# Nanobody design against a Lipomyces CoA binding domain-containing protein

Target, a CoA binding domain-containing protein from Lipomyces (possibly one domain of it): MITVTHQSTCSEIQRRFCRSATDYPGFSFHFSITCLQYSKISIMSIEPLRQFFSARAYAVVGASPDPTKYGNKVLKWYIDHKLPATGINPREVVIYGVQSLPSVSALLNESGAEHISVSVITPPRVSKMLLKEINELGDKVKGVWFQPGSFDDATLDAARDGLNVIAGGRCVLVEGENGLRAVANL

Starting nanobody (VHH), numbered sequentially along the chain: QVQLQESGGGLVQSGGSLRLSCAASRNISRLQIMGWYRQAPGNQRELVASISNDGSTSYVDSVKGRFTISRDIAENTVYLQMNSLNPEDTAVYYCKGFSFTDGDMDSYWGKGTQVTVSS

A model of the two together, with the target as the first chain:
């Protein structure tokens, strides 16, 4: 047939070919190109969240004891989902029964966790300063999730190569459960 | 305060399509994230799709490839195009908006619209 130049119905192709590809990994080359194109879109959206939620401990930088503040709501989200999260706050405060710590490094040291993920709810200038600490921690940080309002281009430019950065106006209160389910299903 | 009003729900046969609309009482650019949620009887309300001001979207796995969220700033409206519907998509669909100002977050729910997919 003359005019078939591209299939745009990836979901139908995904059902037929991706199921076959997952059942027969050796057959996947030509088949995987089409499925991989759809999978790249899904992986590019979810893979940073999957890496983020693979951590054993979570730091909430900018956490507040004030329940009206965004940083309080973010910490509460982690606690409500039974994730081991600690507020990072230069003051010694208790938030939801958890003693805050002064830095991400302090949490990493005191928790004994091999890897940590960081949610950030600080003004862009403070977030940029935080990245100096995060960059030095290297691969111990599984991801840094800048919540809406916590970053600008200068902040994101300060992140080291290879750091898993989640930004772009993405919010853990909106997408966090979807990210958790993606990890649990793997 | 922002008011959100959904429309476009109804009864549709399996395999059919619907487009939901969520009209906002104020400029939706003030709502940096907009989302569609659904609640089936006996279940918790769950996120279906979201869109941020930079155009980033997210979908729950069960609707990927079938549903598309979009926004129209000029019409002050967020849409959910729902294709290839099946009975498991039957729920009340809610629009939710989020605004972020000076370290605060506010959110606003719509009143919901019923979607029923028959076999």
């Amino acid at each position: 047939m003359i005019t078939v130049t591209h299939q745009s119905t990836c979901s139908e192709i995904q059902r037929r070919f991706c199921r076959s590809a997952t059942d027969y990994p050796g057959f996947s080359f030509h088949f995987s190109i089409t499925c991989l194109q759809y999978s790249k879109i899904s992986i590019m959206s979810i893979e940073p969240l999957r890496q983020f939620f693979s951590a054993r401990a979570y730091a909430v930088v900018g956490a507040s004891p004030d329940p009206t503040k965004y940083g309080n709501k973010v910490l509460k989200w982690y606690i409500d989902h039974k994730l081991p999260a600690t507020g990072i706050n230069p003051r010694e405060v208790v938030i939801y029964g958890v003693q805050s710590l002064p830095s991400v490094s302090a949490l990493l040291n005191e928790s004994g966790a091999e890897h940590i993920s960081v949610s950030v709810i600080t003004p862009p200038r403070v977030s940029k300063m935080l990245l100096k600490e995060i960059n030095e921690l290297g691969d111990k940080v599984k991801g840094v999730w800048f919540q809406p309002g916590s970053f600008d281009d200068a902040t994101l430019d300060a992140a080291r190569d290879g750091l898993n950065v989640i930004a772009g106006g993405r919010c853990v209160l909106v997408e966090g459960e979807n990210g958790l389910r993606a990890v649990a299903n793997l | 305060q922002v008011q959100l009003q959904e429309s476009g729900g109804g009864l549709v046969q399996s395999g059919g399509s619907l487009r939901l609309s969520c009209a906002a009482s104020r400029n939706i650019s003030r709502l940096q994230i907009m989302g569609w949620y659904r609640q089936a009887p006996g279940n918790q309300r769950e996120l279906v799709a979201s869109i941020s001001n930079d155009g980033s979207t997210s979908y729950v796995d069960s609707v990927k490839g079938r549903f598309t969220i979009s926004r129209d700033i000029a019409e002050n409206t967020v849409y959910l195009q729902m294709n290839s519907l099946n009975p498991e998509d039957t729920a009340v669909y809610y629009c939710k908006g989020f605004s972020f100002t000076d370290g605060d977050m506010d959110s606003y729910w719509g009143k919901g619209t019923q979607v029923t997919v028959s076999s």

All structures, and every gain, loss or lack of change described here, were computed rather than measured.

## CDR2 and CDR3 around target Val174 and Tyr70

Trial 1. For Ser50→Glu, the predicted affinity was severely compromised. Ser50 of CDR2 had only grazed Val174, on a target helix, and the variant could not be placed reliably. A longer, charged side chain probably fitted poorly beside that nonpolar residue.

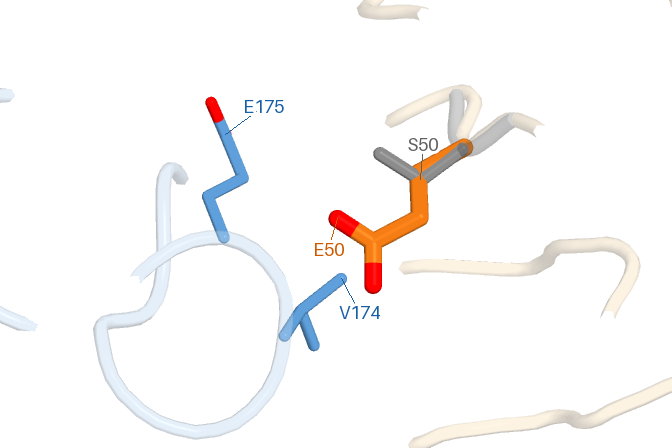
Ser50→Glu near target Val174 and Glu175, overlaid on the parent pose, with the old side chain gray, the new one orange and target residues blue. Each close-up shows one of several predicted models, with close polar atoms joined by dashes; the text goes by what most predictions agree on, which may be fewer bonds.

Trial 2. The Ser52→Tyr + Phe100→Met mutations sharply reduced predicted affinity. Ser52 of CDR2 had hydrogen-bonded to the backbone of target Gly168, while Phe100 of CDR3 had rested against target Tyr70, Pro148 and Cys171. No dependable pose emerged. Crowding by the tyrosine or loss of the phenyl ring could each have been responsible.

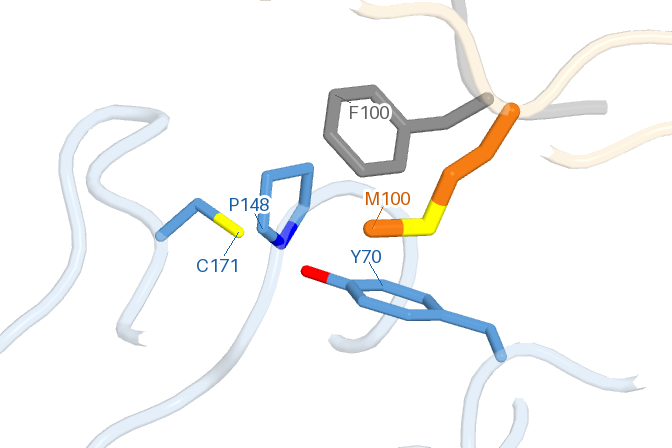
Phe100→Met overlaid on the parent pose, with target Tyr70, Pro148 and Cys171.

Trial 3. With Ser56→Leu + Met105→Leu, the binder was predicted to hold the target more loosely. Ser56 of CDR2 had brushed target Gly168, and leucine packed against both Gly168 and Met44. In CDR3, Leu105 kept methionine's contact with target Tyr70 and its backbone hydrogen bond to Lys73, but packed on Lys73 in place of Leu173. The pose moved and binder Phe100 lost target Cys171, so the added packing may have cost fit elsewhere.

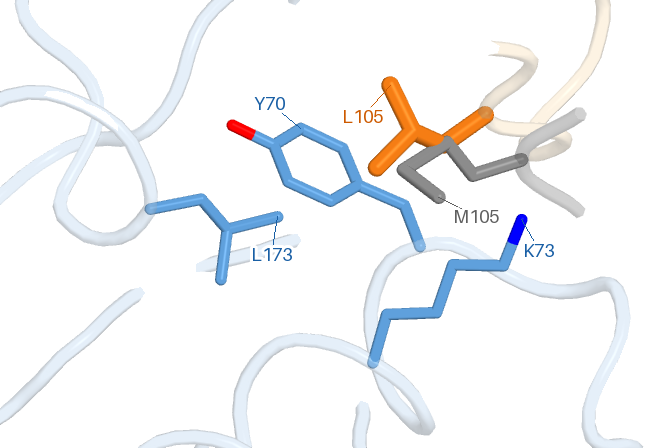
Met105→Leu with target Tyr70, Lys73 and Leu173.

Trial 4. For Phe100→Lys + Asp104→Gln, the computed affinity fell steeply. The pair put a charge into Phe100's largely nonpolar site and removed the acid with which Asp104 of CDR3 had formed a salt bridge to target Lys69. The complex could not be modelled with confidence. Burying a lysine was a plausible cause, though it was not tested alone.

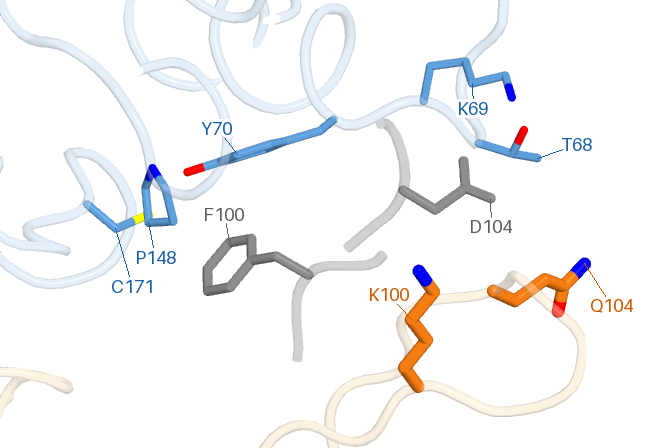
Phe100→Lys + Asp104→Gln overlaid on the parent pose, with target Thr68, Lys69, Tyr70, Pro148 and Cys171.

## The Ser42–Met44 loop, Lys69 and Val174 of the target

Trial 5. The Tyr59→Leu mutation greatly boosted predicted affinity and entered the parent sequence. Either side chain at this CDR2 position only skimmed target Asn178, but the pose shifted. Binder Thr57 gained backbone-to-backbone hydrogen bonds with target Ser42 and Met44, and binder Ser56 settled against Ser42. Ser52's bond to target Gly168 and Met105's contact with target Leu173 were lost. The benefit seemed indirect, with the smaller residue perhaps letting CDR2 pair with the target loop.

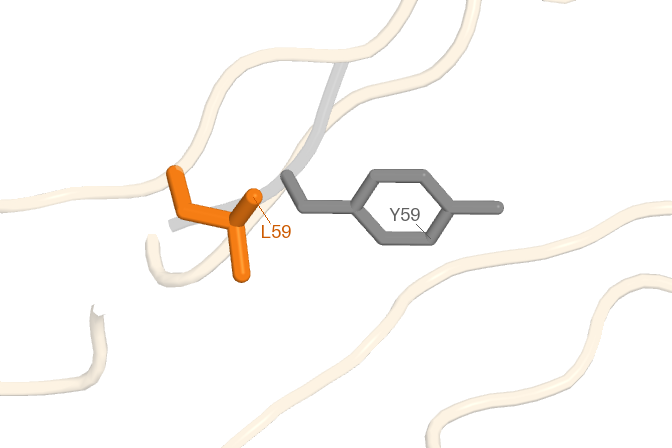
Tyr59→Leu, with no target residue near enough to be drawn.

Trial 6. With Asp104→Asn, the binder was predicted to bind much like the parent sequence, which kept aspartate. The neutral amide gave up the salt bridge and only lightly touched target Thr68, Lys69 and Tyr70, while binder Met105 regained target Leu173. The charge pair was apparently dispensable, as exposed salt bridges often are.

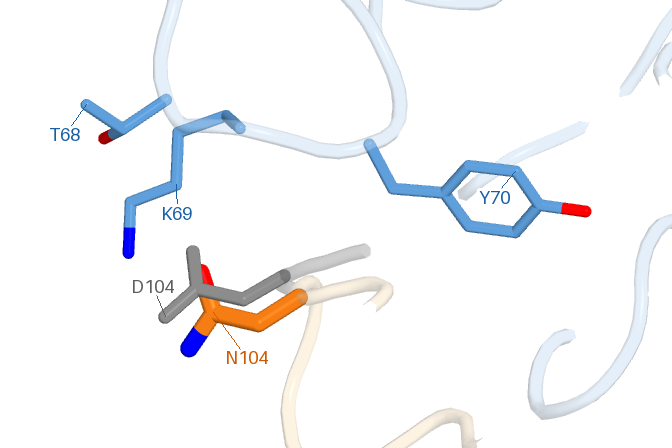
Asp104→Asn with target Thr68, Lys69 and Tyr70.

Trial 7. For Phe98→Tyr, the predicted affinity was compromised. Both rings at this CDR3 position lay against target Val174, and binder Met105 again reached target Leu173. However, binder Ser56 lost target Ser42, and both Thr57 backbone bonds disappeared. Accommodating the hydroxyl may have nudged CDR2 off the target loop.

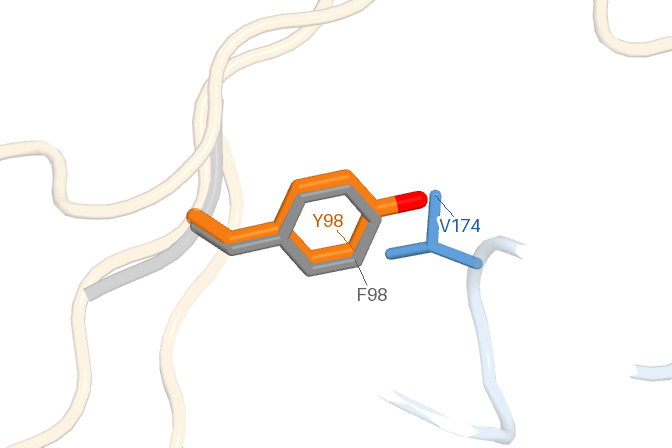
Phe98→Tyr with target Val174.

Trial 8. The Gly55→Ser + Leu59→Phe mutations strongly weakened predicted binding. Gly55 of CDR2 had grazed target Ser42, whereas serine made no lasting contact. Phe59, like leucine, hardly met target Asn178. The pose shifted, undoing the Ser56 and Thr57 contacts gained in trial 5. Restoring a ring at 59 could have done this, as could losing glycine's backbone freedom.

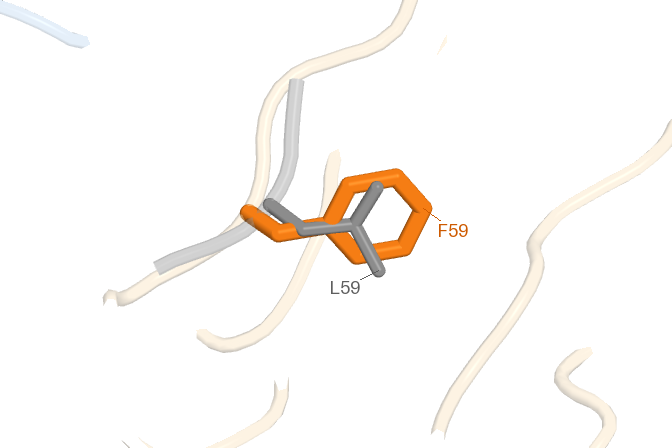
Leu59→Phe, with the earlier binder overlaid on the new pose and no target residue near enough to be drawn.

## CDR3 along target Tyr70 and Pro123, with nearby CDR2 positions

Trial 9. With Asp54→Ala + Met105→Gly, the binder was predicted to bind far more loosely. Asp54 of CDR2 had been only marginally in touch with target Gly168, but Met105 had packed against target Tyr70 and Lys73 and made a backbone hydrogen bond to the latter. No reliable pose was found. Removing the methionine side chain and loosening CDR3 seemed the likelier cause, though neither mutation was isolated.

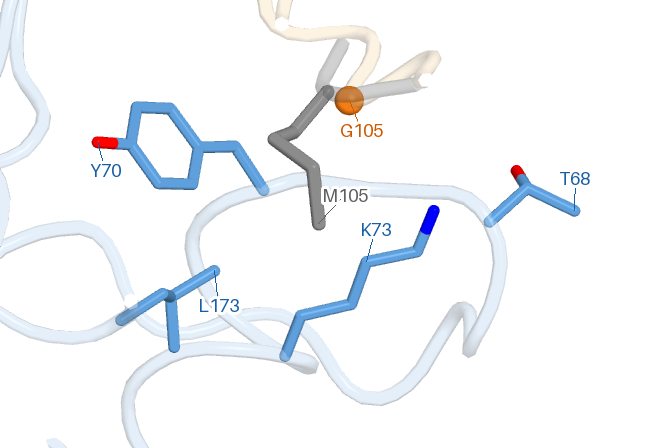
Met105→Gly with target Thr68, Tyr70, Lys73 and Leu173.

Trial 10. For Gly55→Ser + Phe100→Met, the modelled affinity dropped heavily. Met100 kept all of phenylalanine's partners, target Tyr70, Pro148 and Cys171. Ser55 brushed target Lys40 instead of Ser42, binder Ser56 came away from target Ser42 and Met44, and binder Thr57 lost its bond to Ser42. The echo of trial 8 cast suspicion on Ser55, but Met100 had also appeared in a poor variant.

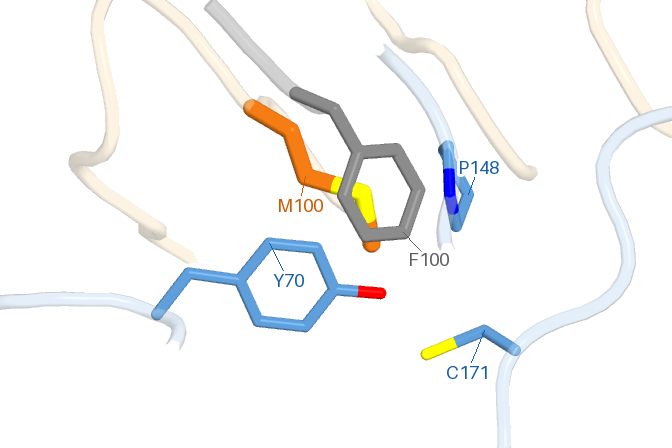
Phe100→Met with target Tyr70, Pro148 and Cys171.

Trial 11. The Gly103→Met mutation boosted predicted affinity and joined the parent sequence. This CDR3 position retained its backbone hydrogen bond with target Tyr70, and the new side chain reached target Ile121, Thr122, Pro123 and Gly149. A flexible, nonpolar chain probably suited this previously unused loop surface, outweighing the loss of binder Ser56's contact with target Ser42.

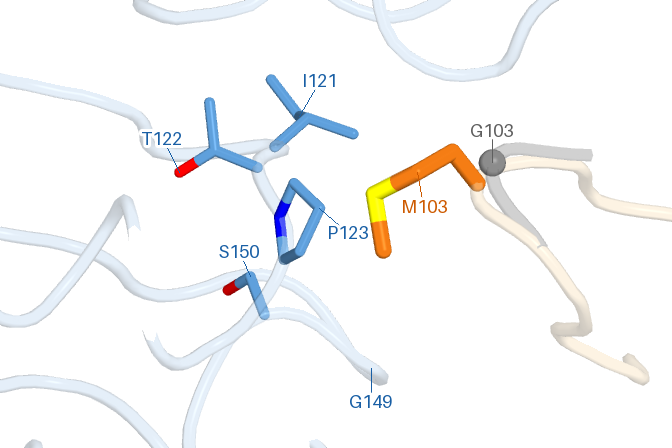
Gly103→Met with target Ile121, Thr122, Pro123, Gly149 and Ser150.

Trial 12. With Ser52→Thr + Asp104→Tyr, the binder was predicted to bind more tightly, and both mutations were carried forward. Ser52 had by then been packing on target Gly169, whereas threonine only skimmed Met44, Gly168 and Gly169. Ile33 of CDR1 also lost target Gly169. Tyr104 exchanged the salt bridge for packing against target Thr68 and Lys69. A ring can lie favorably along lysine's hydrocarbon stem, but the gain could not be assigned to either mutation.

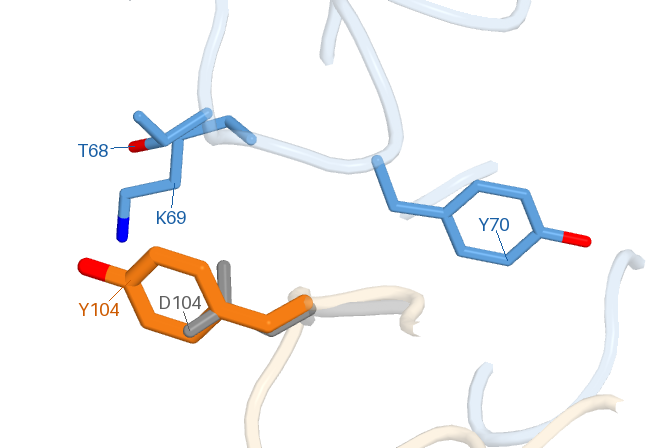
Asp104→Tyr with target Thr68, Lys69 and Tyr70.

Trial 13. For Phe100→Ile, the predicted affinity was essentially unaltered, and phenylalanine stayed. Isoleucine held target Tyr70 and Pro148 but missed Cys171. Elsewhere, framework Leu47 gained target Glu175 and binder Thr52 gained target Gly169, possibly compensating. The site evidently did not require an aromatic ring.

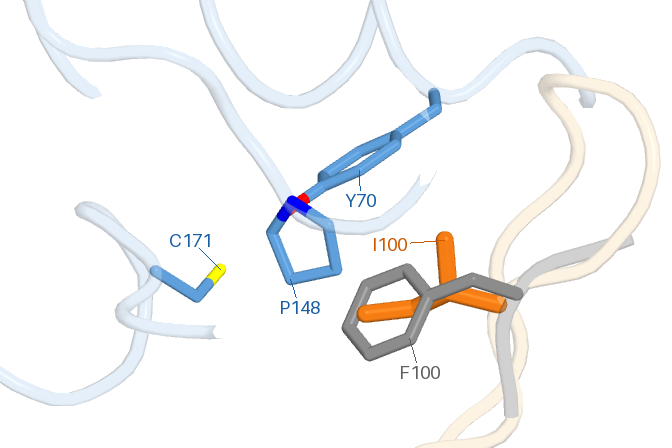
Phe100→Ile with target Tyr70, Pro148 and Cys171.

## CDR2 at target Ile41–Met44 and CDR1 at target Cys171

Trial 14. The Thr57→Phe mutation left predicted affinity about level and was not retained. The backbone bonds to target Ser42 and Met44 survived, the ring added packing on Ile41, Ser42 and Ile43, and binder Thr52 gained target Met44. The extra contacts brought no clear benefit, suggesting that this position worked mainly through its backbone.

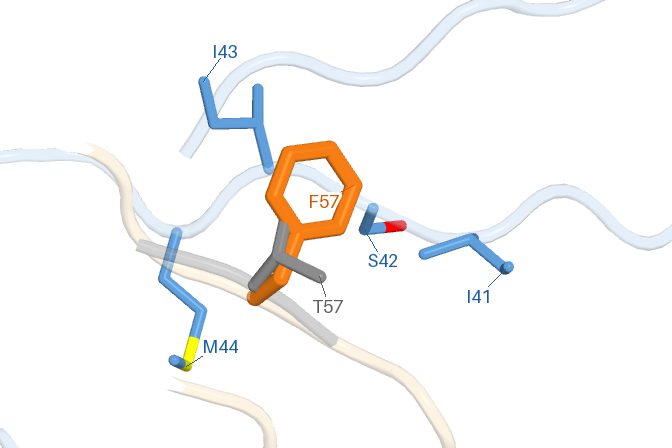
Thr57→Phe with target Ile41, Ser42, Ile43 and Met44.

Trial 15. With Ile33→Trp, the binder was predicted to bind much more weakly. Ile33 had nestled against target Cys171 and Val174, and the variant had no trustworthy pose. The indole was probably too large for that space.

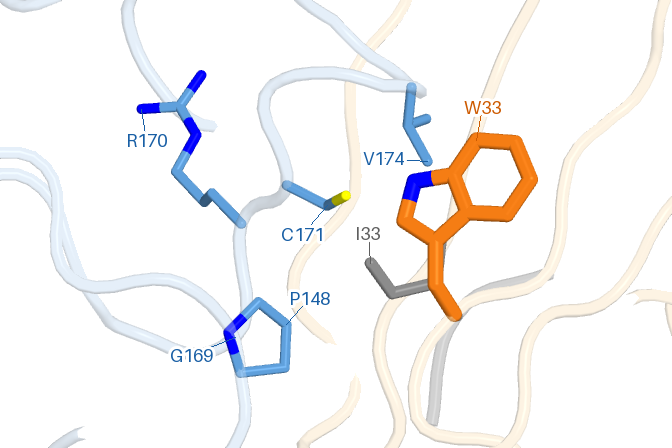
Ile33→Trp overlaid on the parent pose, with target Pro148, Gly169, Arg170, Cys171 and Val174.

Trial 16. For Ile33→Val + Ser56→Thr, the computed affinity was badly compromised. The shorter Val33 kept target Val174 but no longer reached Cys171. Thr56 lost serine's packing on target Met44 and found no stable replacement, although binder Thr52 gained target Gly169. Either loss might have mattered, and both positions may have needed a close size match.

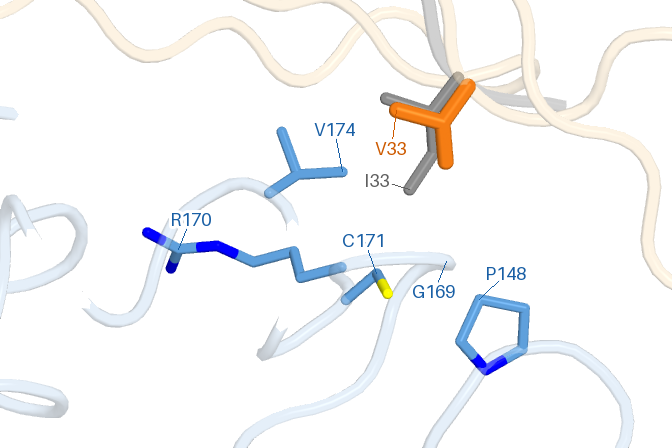
Ile33→Val with target Pro148, Gly169, Arg170, Cys171 and Val174.

## CDR3 beside target Thr68–Tyr70

Trial 17. The Tyr104→Ile mutation made little difference to predicted affinity, and tyrosine remained. Isoleucine still leaned on target Lys69 but lost Thr68. Together with trial 6, this suggested a tolerant position and argued against crediting the ring itself for trial 12.

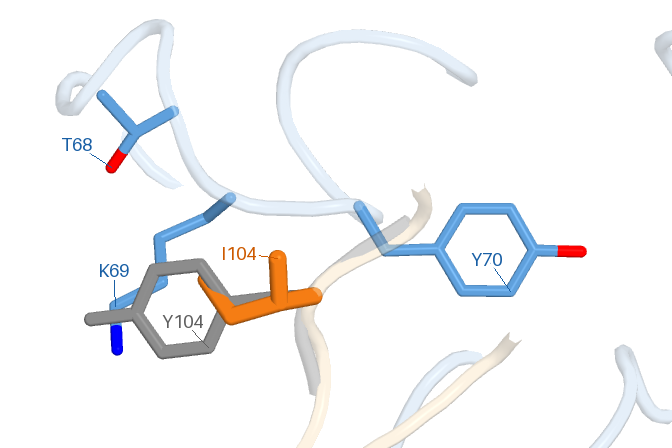
Tyr104→Ile with target Thr68, Lys69 and Tyr70.

Trial 18. With Phe100→Tyr, the binder was predicted to bind far more loosely. Tyrosine met the same target residues, Tyr70, Pro148 and Cys171, so the contacts did not explain the drop. One possibility was a hydroxyl buried without a partner, consistent with the tolerance for nonpolar isoleucine.

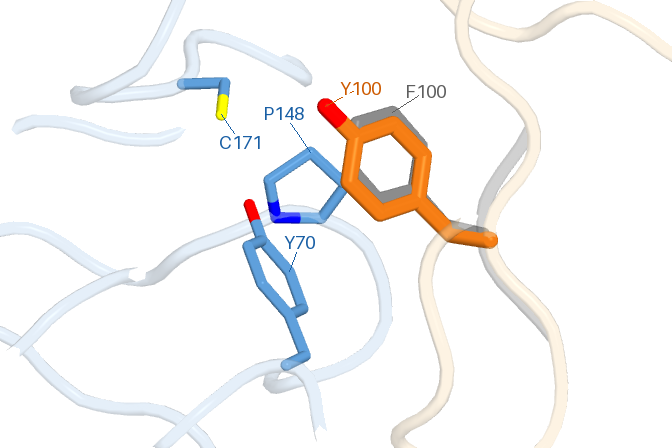
Phe100→Tyr with target Tyr70, Pro148 and Cys171.

## The whole interface

The best design was the parent sequence from trial 12, carrying Ser52→Thr + Tyr59→Leu + Gly103→Met + Asp104→Tyr. Its interface was modelled with confidence, and it was predicted to bind far better than the starting nanobody.

Final sequence: QVQLQESGGGLVQSGGSLRLSCAASRNISRLQIMGWYRQAPGNQRELVASITNDGSTSLVDSVKGRFTISRDIAENTVYLQMNSLNPEDTAVYYCKGFSFTDMYMDSYWGKGTQVTVSS

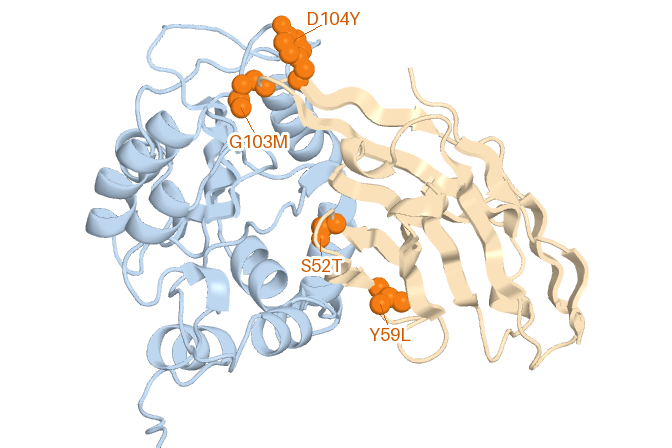
The final complex, with the target pale blue, the binder pale orange and side chains that differ from the start as orange spheres.

The predictions favored a closely fitted nonpolar core, with binder Ile33, Leu47 and Phe98 on target Val174, and Ile33 also on Cys171. Binder position 100 suited phenylalanine or isoleucine against target Tyr70 and Pro148. Further along CDR3, Met103 covered target Ile121–Pro123 and Met105 packed on Tyr70, with their backbones bonded to Tyr70 and Lys73 respectively. Position 104 accepted varied side chains and needed no salt bridge.

In CDR2, the predictions favored backbone pairing of position 57 with target Ser42 and Met44, which appeared once leucine occupied position 59. The best design also kept Gly55, with Ser56 against target Met44, Ser58 hydrogen-bonded to target Glu175 and framework Val60 on target Asn178.

They disfavored glutamate at binder position 50, tryptophan at 33, and an added hydroxyl on the ring at 98 or 100. Replacing Gly55, Ser56 or Met105 also looked risky, although those mutations were only tested in pairs.